The target was a DUF559 domain-containing protein from Sphingomonadales. Its site was a largely helical, leucine-rich surface with several charged side chains and short adjoining loops, and the binder was a nanobody (VHH).

Target sequence: MPRDLSKARELRDNLSLPEGLLWRLLKGSPDGVHFRSQHPIGDYVLDFYCAKAKVAFEIDGIAHDMGDRPERDAARDAWLKGLGIEVVRIPATDVLKSPEDVAESIVRYCKR

Starting nanobody sequence: EVQLVESGGGLVQAGGSLRLSCVASGIDIDDDYMAWYRQPPGNERDWVATIGDGETEYADSVKGRFTVSRDNAKNTLYLQMNSLEPEDTATYYCWDVDYRIWGQGTLVTVSS

The two are predicted to dock like this:
């Protein structure tokens, strides 16, 4: 039974299924590249962040939530770009279909 | 010593049902991120379903027909496949993300 609502809420709020899957492959600093999950910055929380490369990787869900999403994403990306942080978006279906290939590509991208 | 062993495949008529099992030995699958993939004859491996910490996701082609579940007491992952179609013919593989291991596969053949 969950006795600590804030910890249970943090765990529930932090990871969707594709995010949890990918995190299981990225934690432990694969090939020496360190990632943070659910990294808070300003008013935002980044899905995965590599501080050395200054790249955020965002897992995009299924397209039916696409209403005002491009406009909100553009404002966030512009703000992050002002801090020197690049945002790379990855479809959730790519993570589910090819999680090891996605993880390898992410690591390679950060080692450039 | 550490392995995943799939079973429950076979020949079935279209519209039928099968339940696949993936029995783990040498590891404890409790709360692991696990998935089912399938490889149709002559094609690349396709994602089928993923189970994480209390959440599941399914490929569109199987949603509503297939159900992934886990019995921690038996250290076994299941895939219940209903309303089978000839296009479901494939070798089905179990994957444990946390231990980075795959099973050897079990063949499912759906005749029309």
């Amino acid at each position: 039974m969950p006795r600590d609502l804030s910890k249970a809420r943090e765990l529930r709020d932090n990871l969707s299924l594709p995010e949890g899957l990918l995190w299981r492959l990225l934690k432990g600093s694969p090939d020496g590249v360190h990632f943070r999950s659910q990294h808070p910055i300003g008013d935002y929380v980044l899905d995965f962040y590599c501080a050395k490369a200054k790249v955020a990787f965002e897992i995009d869900g299924i397209a039916h939530d696409m209403g005002d999403r491009p406009e909100r994403d553009a404002a966030r990306d512009a703000w992050l770009k002002g801090l020197g942080i690049e945002v790379v978006r990855i479809p959730a279906t790519d993570v589910l279909k090819s999680p090891e290939d996605v993880a390898e590509s992410i690591v390679r991208y950060c080692k450039r | 010593e550490v392995q995943l062993v799939e079973s429950g495949g076979g020949l079935v008529q279209a519209g039928g049902s099968l339940r696949l099992s993936c029995v783990a030995s040498g590891i404890d699958i409790d709360d692991d991120y696990m998935a089912w993939y399938r490889q149709p004859p002559g094609n690349e491996r396709d994602w089928v379903a993923t189970i994480g910490d209390g959440e599941t996701e399914y490929a569109d082609s199987v949603k509503g027909r297939f159900t992934v579940s886990r019995d921690n007491a038996k250290n076994t992952l299941y895939l219940q496949m209903n309303s089978l179609e000839p296009e479901d013919t494939a070798t089905y593989y179990c994957w444990d993300v946390d231990y980075r291991i795959w099973g050897q596969g079990t063949l499912v053949t759906v005749s029309s």

Residues were numbered sequentially along each chain, without an antibody numbering scheme. All structures and all changes in binding were computed, and none was checked by experiment.

The site comprised target residues Leu15, Ser16, Leu17, Gly20, Leu21, Arg24 and Leu25, together with the segment from Leu96 to Glu100. In the starting model, Tyr33 of the nanobody's CDR1 lay across target Leu17, Gly20, Leu21 and Arg24, while Thr50, Glu55 and Glu57 of CDR2 gathered around target Leu17. In CDR3, Val97, Asp98 and Arg100 covered target Leu21, Arg24 and Leu25, and Trp95 rested on target Pro99 and Glu100. Framework residues Tyr37 and Trp47 met the target around Leu96. Each new design was made from the best design so far and compared with it, and all mutations were in the nanobody.

Design 1, Glu57Thr in CDR2, was predicted to weaken binding greatly. The glutamate had lain against target Leu17 and Leu96, and with threonine the nanobody could not be placed reliably. The methylene groups of glutamate may have bridged these leucines in a way that a shorter, branched side chain could not. The starting sequence was retained.

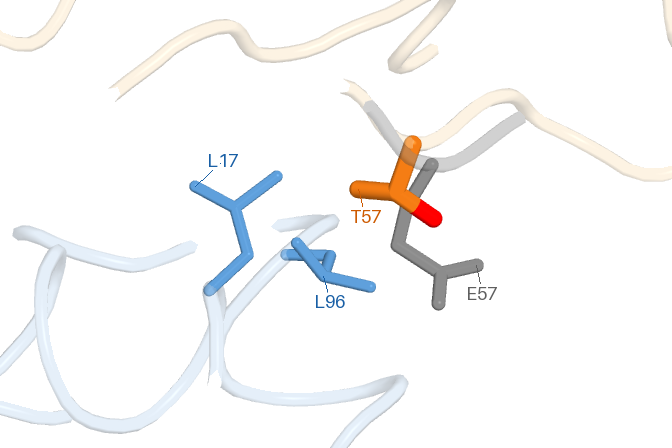
Glu57Thr beside target Leu17 and Leu96, with the old side chain in gray, the new one in orange and target residues in blue. Dashes in these pictures mark polar contacts in a single prediction; a bond that most other predictions lack is treated as absent in the text.

Design 2, Glu55Gln in CDR2, outperformed the starting design in silico by a wide margin. Glu55 had touched target Leu17 and hydrogen-bonded to its backbone. Glutamine kept these interactions and added a hydrogen bond to the backbone of target Leu15. An amide can donate a hydrogen bond where a carboxylate cannot, and it is less costly to bury beside a leucine, either of which could have helped. Gln55 was carried forward.

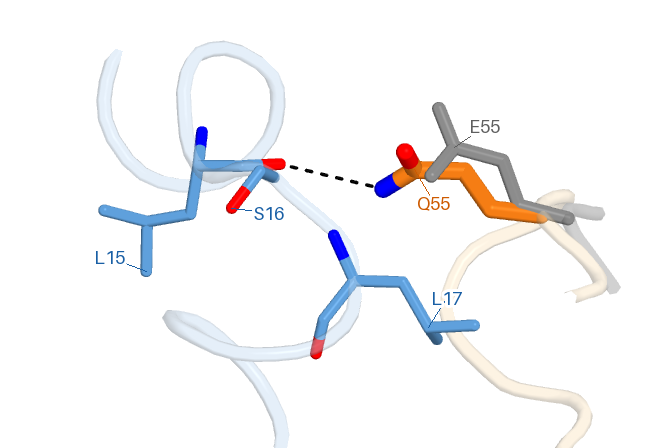
Glu55Gln with target Leu15, Ser16 and Leu17.

Design 3 combined Ile51Arg in CDR2 with Val97Ser in CDR3 and underperformed in silico. Position 51 only grazed target Leu17 with either side chain. Val97 had nestled against target Leu21 and Leu25, whereas serine hardly reached them or Arg24. Nanobody Trp95 gained contact with target Leu25 and a hydrogen bond to Glu100, and nanobody Arg100 bonded to the Leu25 backbone. Lost hydrophobic packing may have outweighed these gains, although the mutations were not separated. Neither was kept.

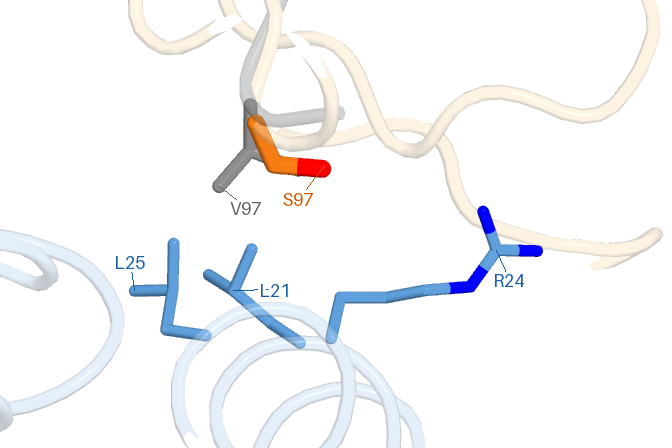
Val97Ser with target Leu21, Arg24 and Leu25.

Design 4, Asp31Tyr in CDR1, left predicted binding essentially unchanged. The aspartate had made only glancing contact with target Arg24, and the tyrosine hydrogen-bonded to that arginine through its own backbone. The new bond did not involve the aromatic ring and brought no evident benefit, so the mutation was not adopted.

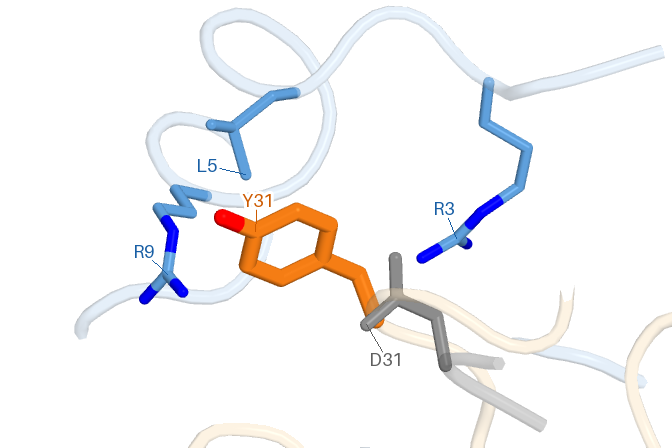
Asp31Tyr with target Arg3, Leu5 and Arg9.

In design 5, Tyr33Asp in CDR1 was predicted to weaken binding severely. The tyrosine had covered target Leu17, Gly20, Leu21 and Arg24, and no dependable complex emerged without it. A helical glycine leaves a shallow hollow that suits a flat ring. Aspartate probably left this space unfilled while bringing a charge close to the leucines. Tyr33 was retained.

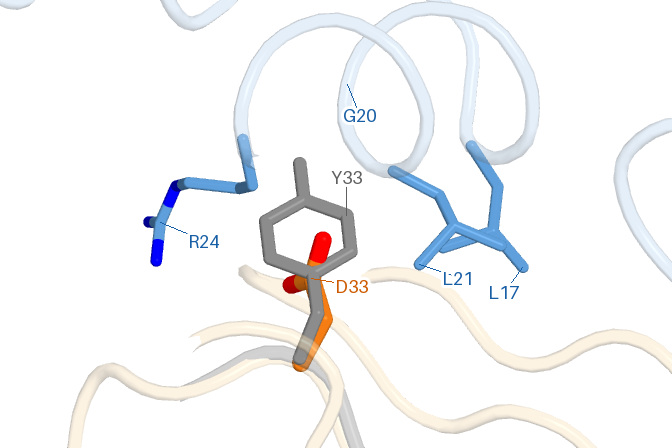
Tyr33Asp overlaid on the earlier design's pose, with target Leu17, Gly20, Leu21 and Arg24.

Design 6, with Gly52Pro in CDR2 and Arg100Gln in CDR3, underperformed markedly in silico and was discarded. Gly52 had brushed target Leu17, and Arg100 had leaned on target Leu25. The variant's position was too uncertain for new contacts to be assigned. Proline may have distorted CDR2, or glutamine may have covered the leucine less well, and these possibilities could not be distinguished.

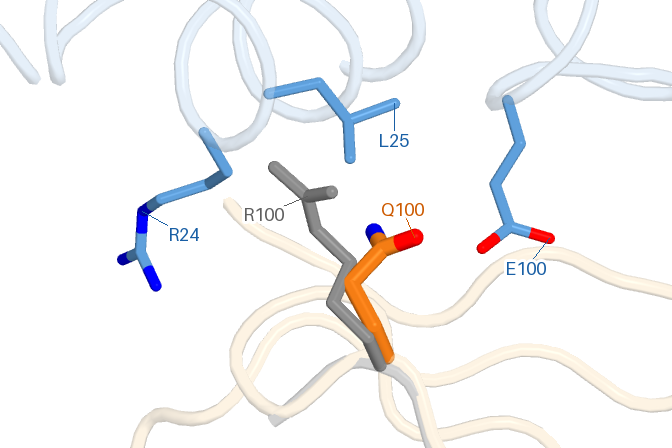
Arg100Gln overlaid on the earlier design's pose, with target Arg24, Leu25 and Glu100.

Design 7 paired Asp32Phe in CDR1 with Asp98Val in CDR3, and much weaker binding was predicted. Asp32 had scarcely met target Arg24, but Asp98 had pressed against it and formed a salt bridge. Valine cannot pair with that positive charge, which offered a plausible explanation, although the bulky phenylalanine may also have interfered. No convincing binding mode was found, and the pair was dropped.

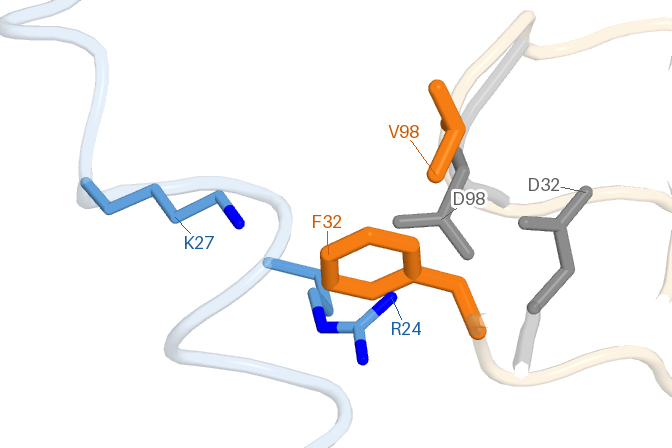
Asp98Val and Asp32Phe superimposed on the earlier design's pose, with target Arg24 and Lys27.

In design 8, Tyr33Arg in CDR1 and Arg100Val in CDR3 together were predicted to weaken binding sharply. They replaced the ring spanning the target helix from Leu17 to Arg24 and the long side chain on target Leu25, leaving no well-defined complex. An arginine at position 33 would probably fit the leucines poorly and repel target Arg24, but its share of the loss was unknown. Design 2 remained the best design so far.

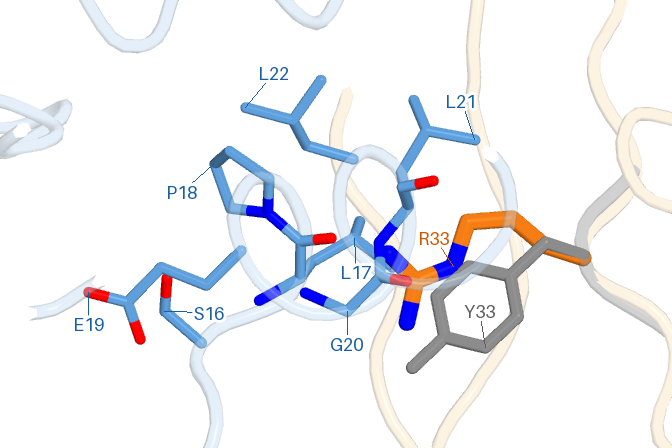
Tyr33Arg superimposed on the earlier design's pose, with target residues Ser16 through Leu22.

Design 9, with Asp31Gly in CDR1 and Asp53Gly in CDR2, was predicted to strengthen binding. A backbone hydrogen bond from Gly31 to target Arg24 replaced a marginal contact, and position 53 lost its faint contact with target Asp13. Elsewhere, nanobody Gln55 settled against target Ser16, and nanobody Val97 against target Arg24. A similar hydrogen bond had not helped design 4, so freer loops or less repulsion from target Asp13 seemed likelier explanations. Both glycines were carried forward, without individual credit.

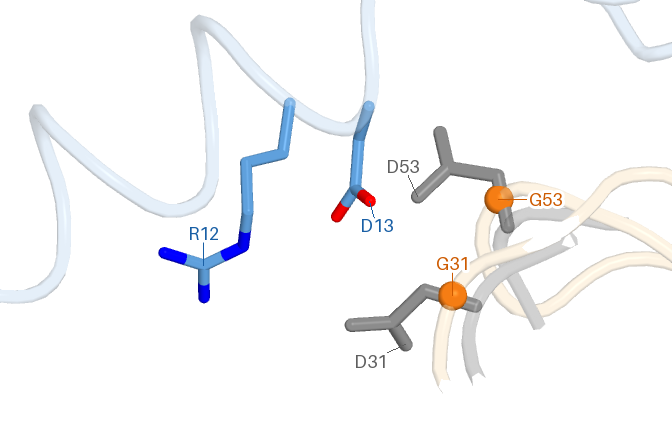
Asp31Gly and Asp53Gly with target Arg12 and Asp13.

Design 10, with Tyr33Phe in CDR1 and Val97Phe in CDR3, fell far short of design 9 in silico and was rejected. Phe33 kept the same neighbors as tyrosine. Val97 had contacted target Leu21, Arg24 and Leu25, whereas Phe97 met Leu21 and Pro99, and the nanobody shifted. Its Tyr37 gained a hydrogen bond to the backbone of target Lys97, but its Trp95 lost target Leu21, Pro99 and Glu100. The larger residue at position 97 may have displaced the tryptophan, though a cost of removing the tyrosine hydroxyl could not be excluded.

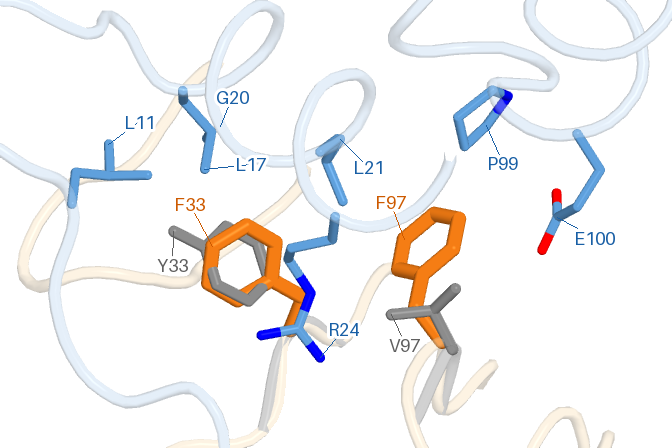
Tyr33Phe and Val97Phe, with the old binder overlaid on the new pose, near target Leu17, Gly20, Leu21, Arg24, Pro99 and Glu100.

Design 11 combined Tyr33Phe with Val97Glu and was predicted to weaken binding substantially. The nanobody had no trustworthy placement, so it was unclear whether the ring still covered target Leu17, Gly20, Leu21 and Arg24. Glutamate put a charge where valine had met target Leu21, Arg24 and Leu25, and burial among leucines probably cost more than the arginine could repay. Its effect was not isolated, and both mutations were set aside.

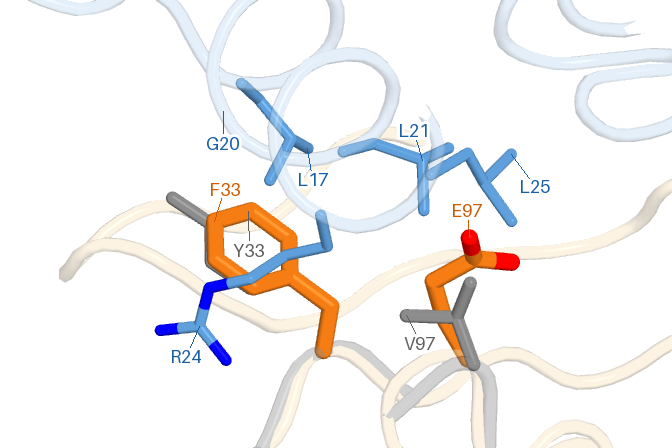
Tyr33Phe and Val97Glu overlaid on the earlier design's pose, with target Leu17, Gly20, Leu21, Arg24 and Leu25.

Design 12, with Ile51Thr in CDR2 and Asp98Pro in CDR3, underperformed heavily in silico and was not kept. Ile51 had only skimmed target Leu17, while Asp98 had supplied the salt bridge to target Arg24. The new contacts could not be established. Proline removed the charge and may have strained CDR3, although replacing the isoleucine could also have disturbed the nanobody's own packing.

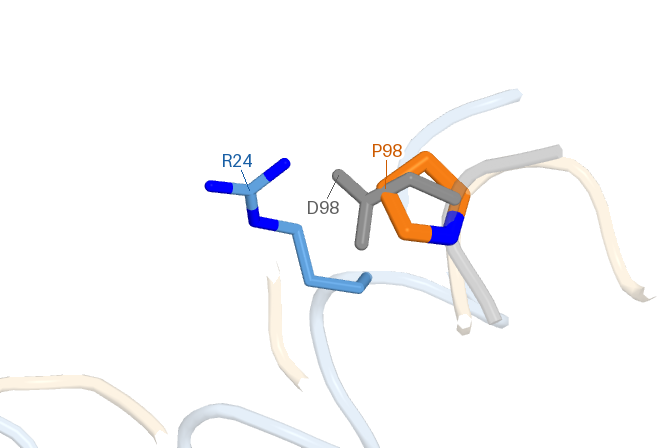
Asp98Pro with target Arg24.

For design 13, Tyr33Asn in CDR1 with Arg100Phe in CDR3, a large loss of binding was predicted. The modelled complex was unreliable, leaving open whether phenylalanine could replace arginine against target Leu25. Asparagine is neutral but was probably too small and polar to cover the surface around target Gly20 and Leu21, in keeping with a preference for a ring there. Design 9 remained the best design so far.

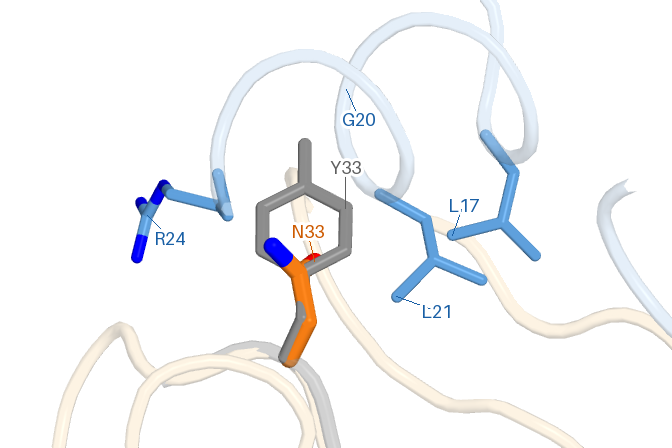
Tyr33Asn superimposed on the earlier design's pose, with target Leu17, Gly20, Leu21 and Arg24.

Design 14, with Asp28Thr in CDR1 and Tyr99Arg in CDR3, outperformed design 9 in silico. Neither position made persistent contact with the target before or after mutation. Nanobody Tyr37 and Arg100 gained hydrogen bonds to the backbones of target Lys97 and Arg24, respectively, while nanobody Trp95 lost target Leu21 and nanobody Val97 lost target Arg24. These exchanges did not clearly explain the gain, which may have arisen from loop shape or overall charge. Both mutations were carried forward.

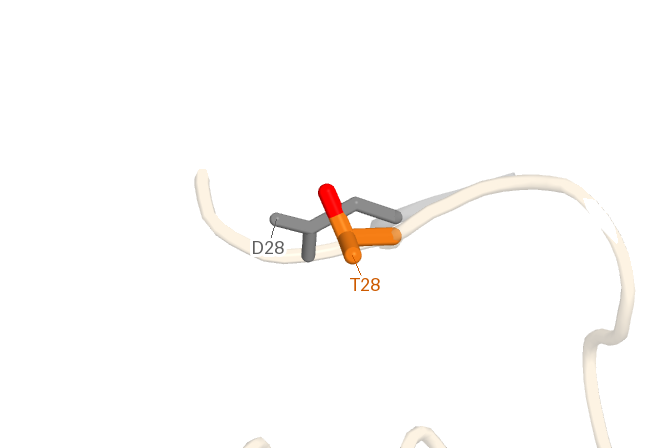
Asp28Thr, with no target residue near enough to be drawn.

In design 15, the CDR3 mutations Trp95Phe and Val97Met were predicted to weaken binding greatly. Trp95 had rested on target Pro99 and Glu100, and Val97 on target Leu21 and Leu25. Both replacements were hydrophobic, yet no credible arrangement of the complex was obtained. This suggested that size and shape mattered at one or both positions, and the original residues were retained.

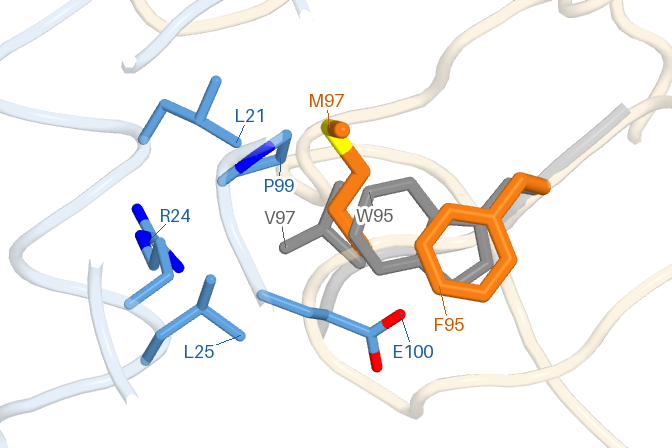
Val97Met and Trp95Phe overlaid on the earlier design's pose, with target Leu21, Arg24, Leu25, Pro99 and Glu100.

Design 16, with Glu57Ala in CDR2 and Asp98Asn in CDR3, underperformed in silico by a large margin and was discarded. Alanine still touched target Leu96 but no longer reached Leu17. Asparagine stayed against target Arg24 but lost the salt bridge. The result was consistent with a need for length at position 57 and negative charge at position 98, though it could not be divided between them.

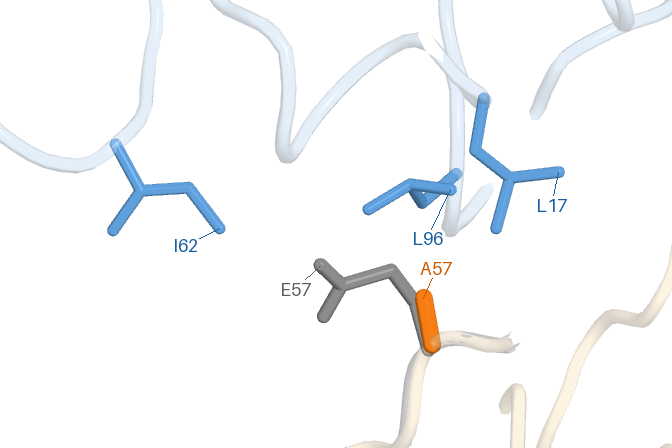
Glu57Ala with target Leu17, Ile62 and Leu96.

The best design overall was design 14, carrying Asp28Thr, Asp31Gly, Asp53Gly, Glu55Gln and Tyr99Arg. It was predicted to bind far more strongly than the starting nanobody, and its interface was modelled with confidence.

Final nanobody sequence: EVQLVESGGGLVQAGGSLRLSCVASGITIDGDYMAWYRQPPGNERDWVATIGGGQTEYADSVKGRFTVSRDNAKNTLYLQMNSLEPEDTATYYCWDVDRRIWGQGTLVTVSS

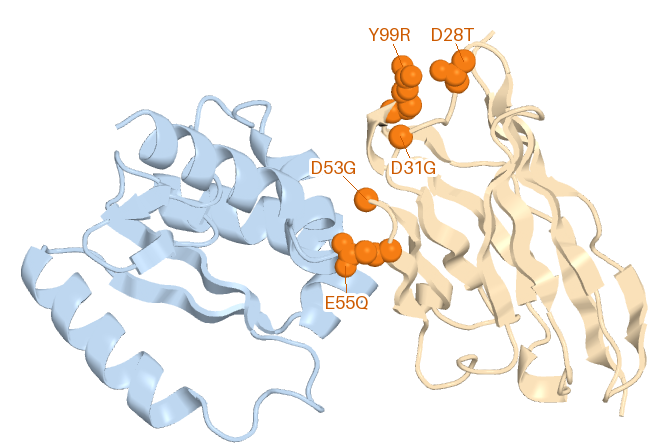
The whole final complex, with the target in pale blue, the nanobody in pale orange and side chains that differ from the start as orange spheres.

Taken together, the predictions favored a binder that covered the target's leucines closely and hydrogen-bonded to the neighboring backbone. Single mutations gave the clearest evidence, supporting an aromatic Tyr33 over target Leu17, Gly20, Leu21 and Arg24, a long Glu57 between target Leu17 and Leu96, and a neutral amide, Gln55, beside the backbone of target Leu15 and Leu17. Paired mutations pointed less directly to a compact, hydrophobic Val97 on target Leu21 and Leu25, an acidic Asp98 opposite target Arg24, a broad Trp95 ring on target Pro99 and Glu100, and a long Arg100 along target Leu25. Nanobody Tyr37 and Trp47 engaged target Leu96 and Lys97, and nanobody Thr50 met target Leu17, but these positions were never varied.

The predictions left room for change at peripheral nanobody positions 28, 31, 53 and 99, where the accepted pairs made the binder less acidic. They disfavored designs that replaced the ring at position 33 with a polar or charged side chain, shortened position 57, removed the charge at position 98, or gave position 97 a residue more polar or larger than valine.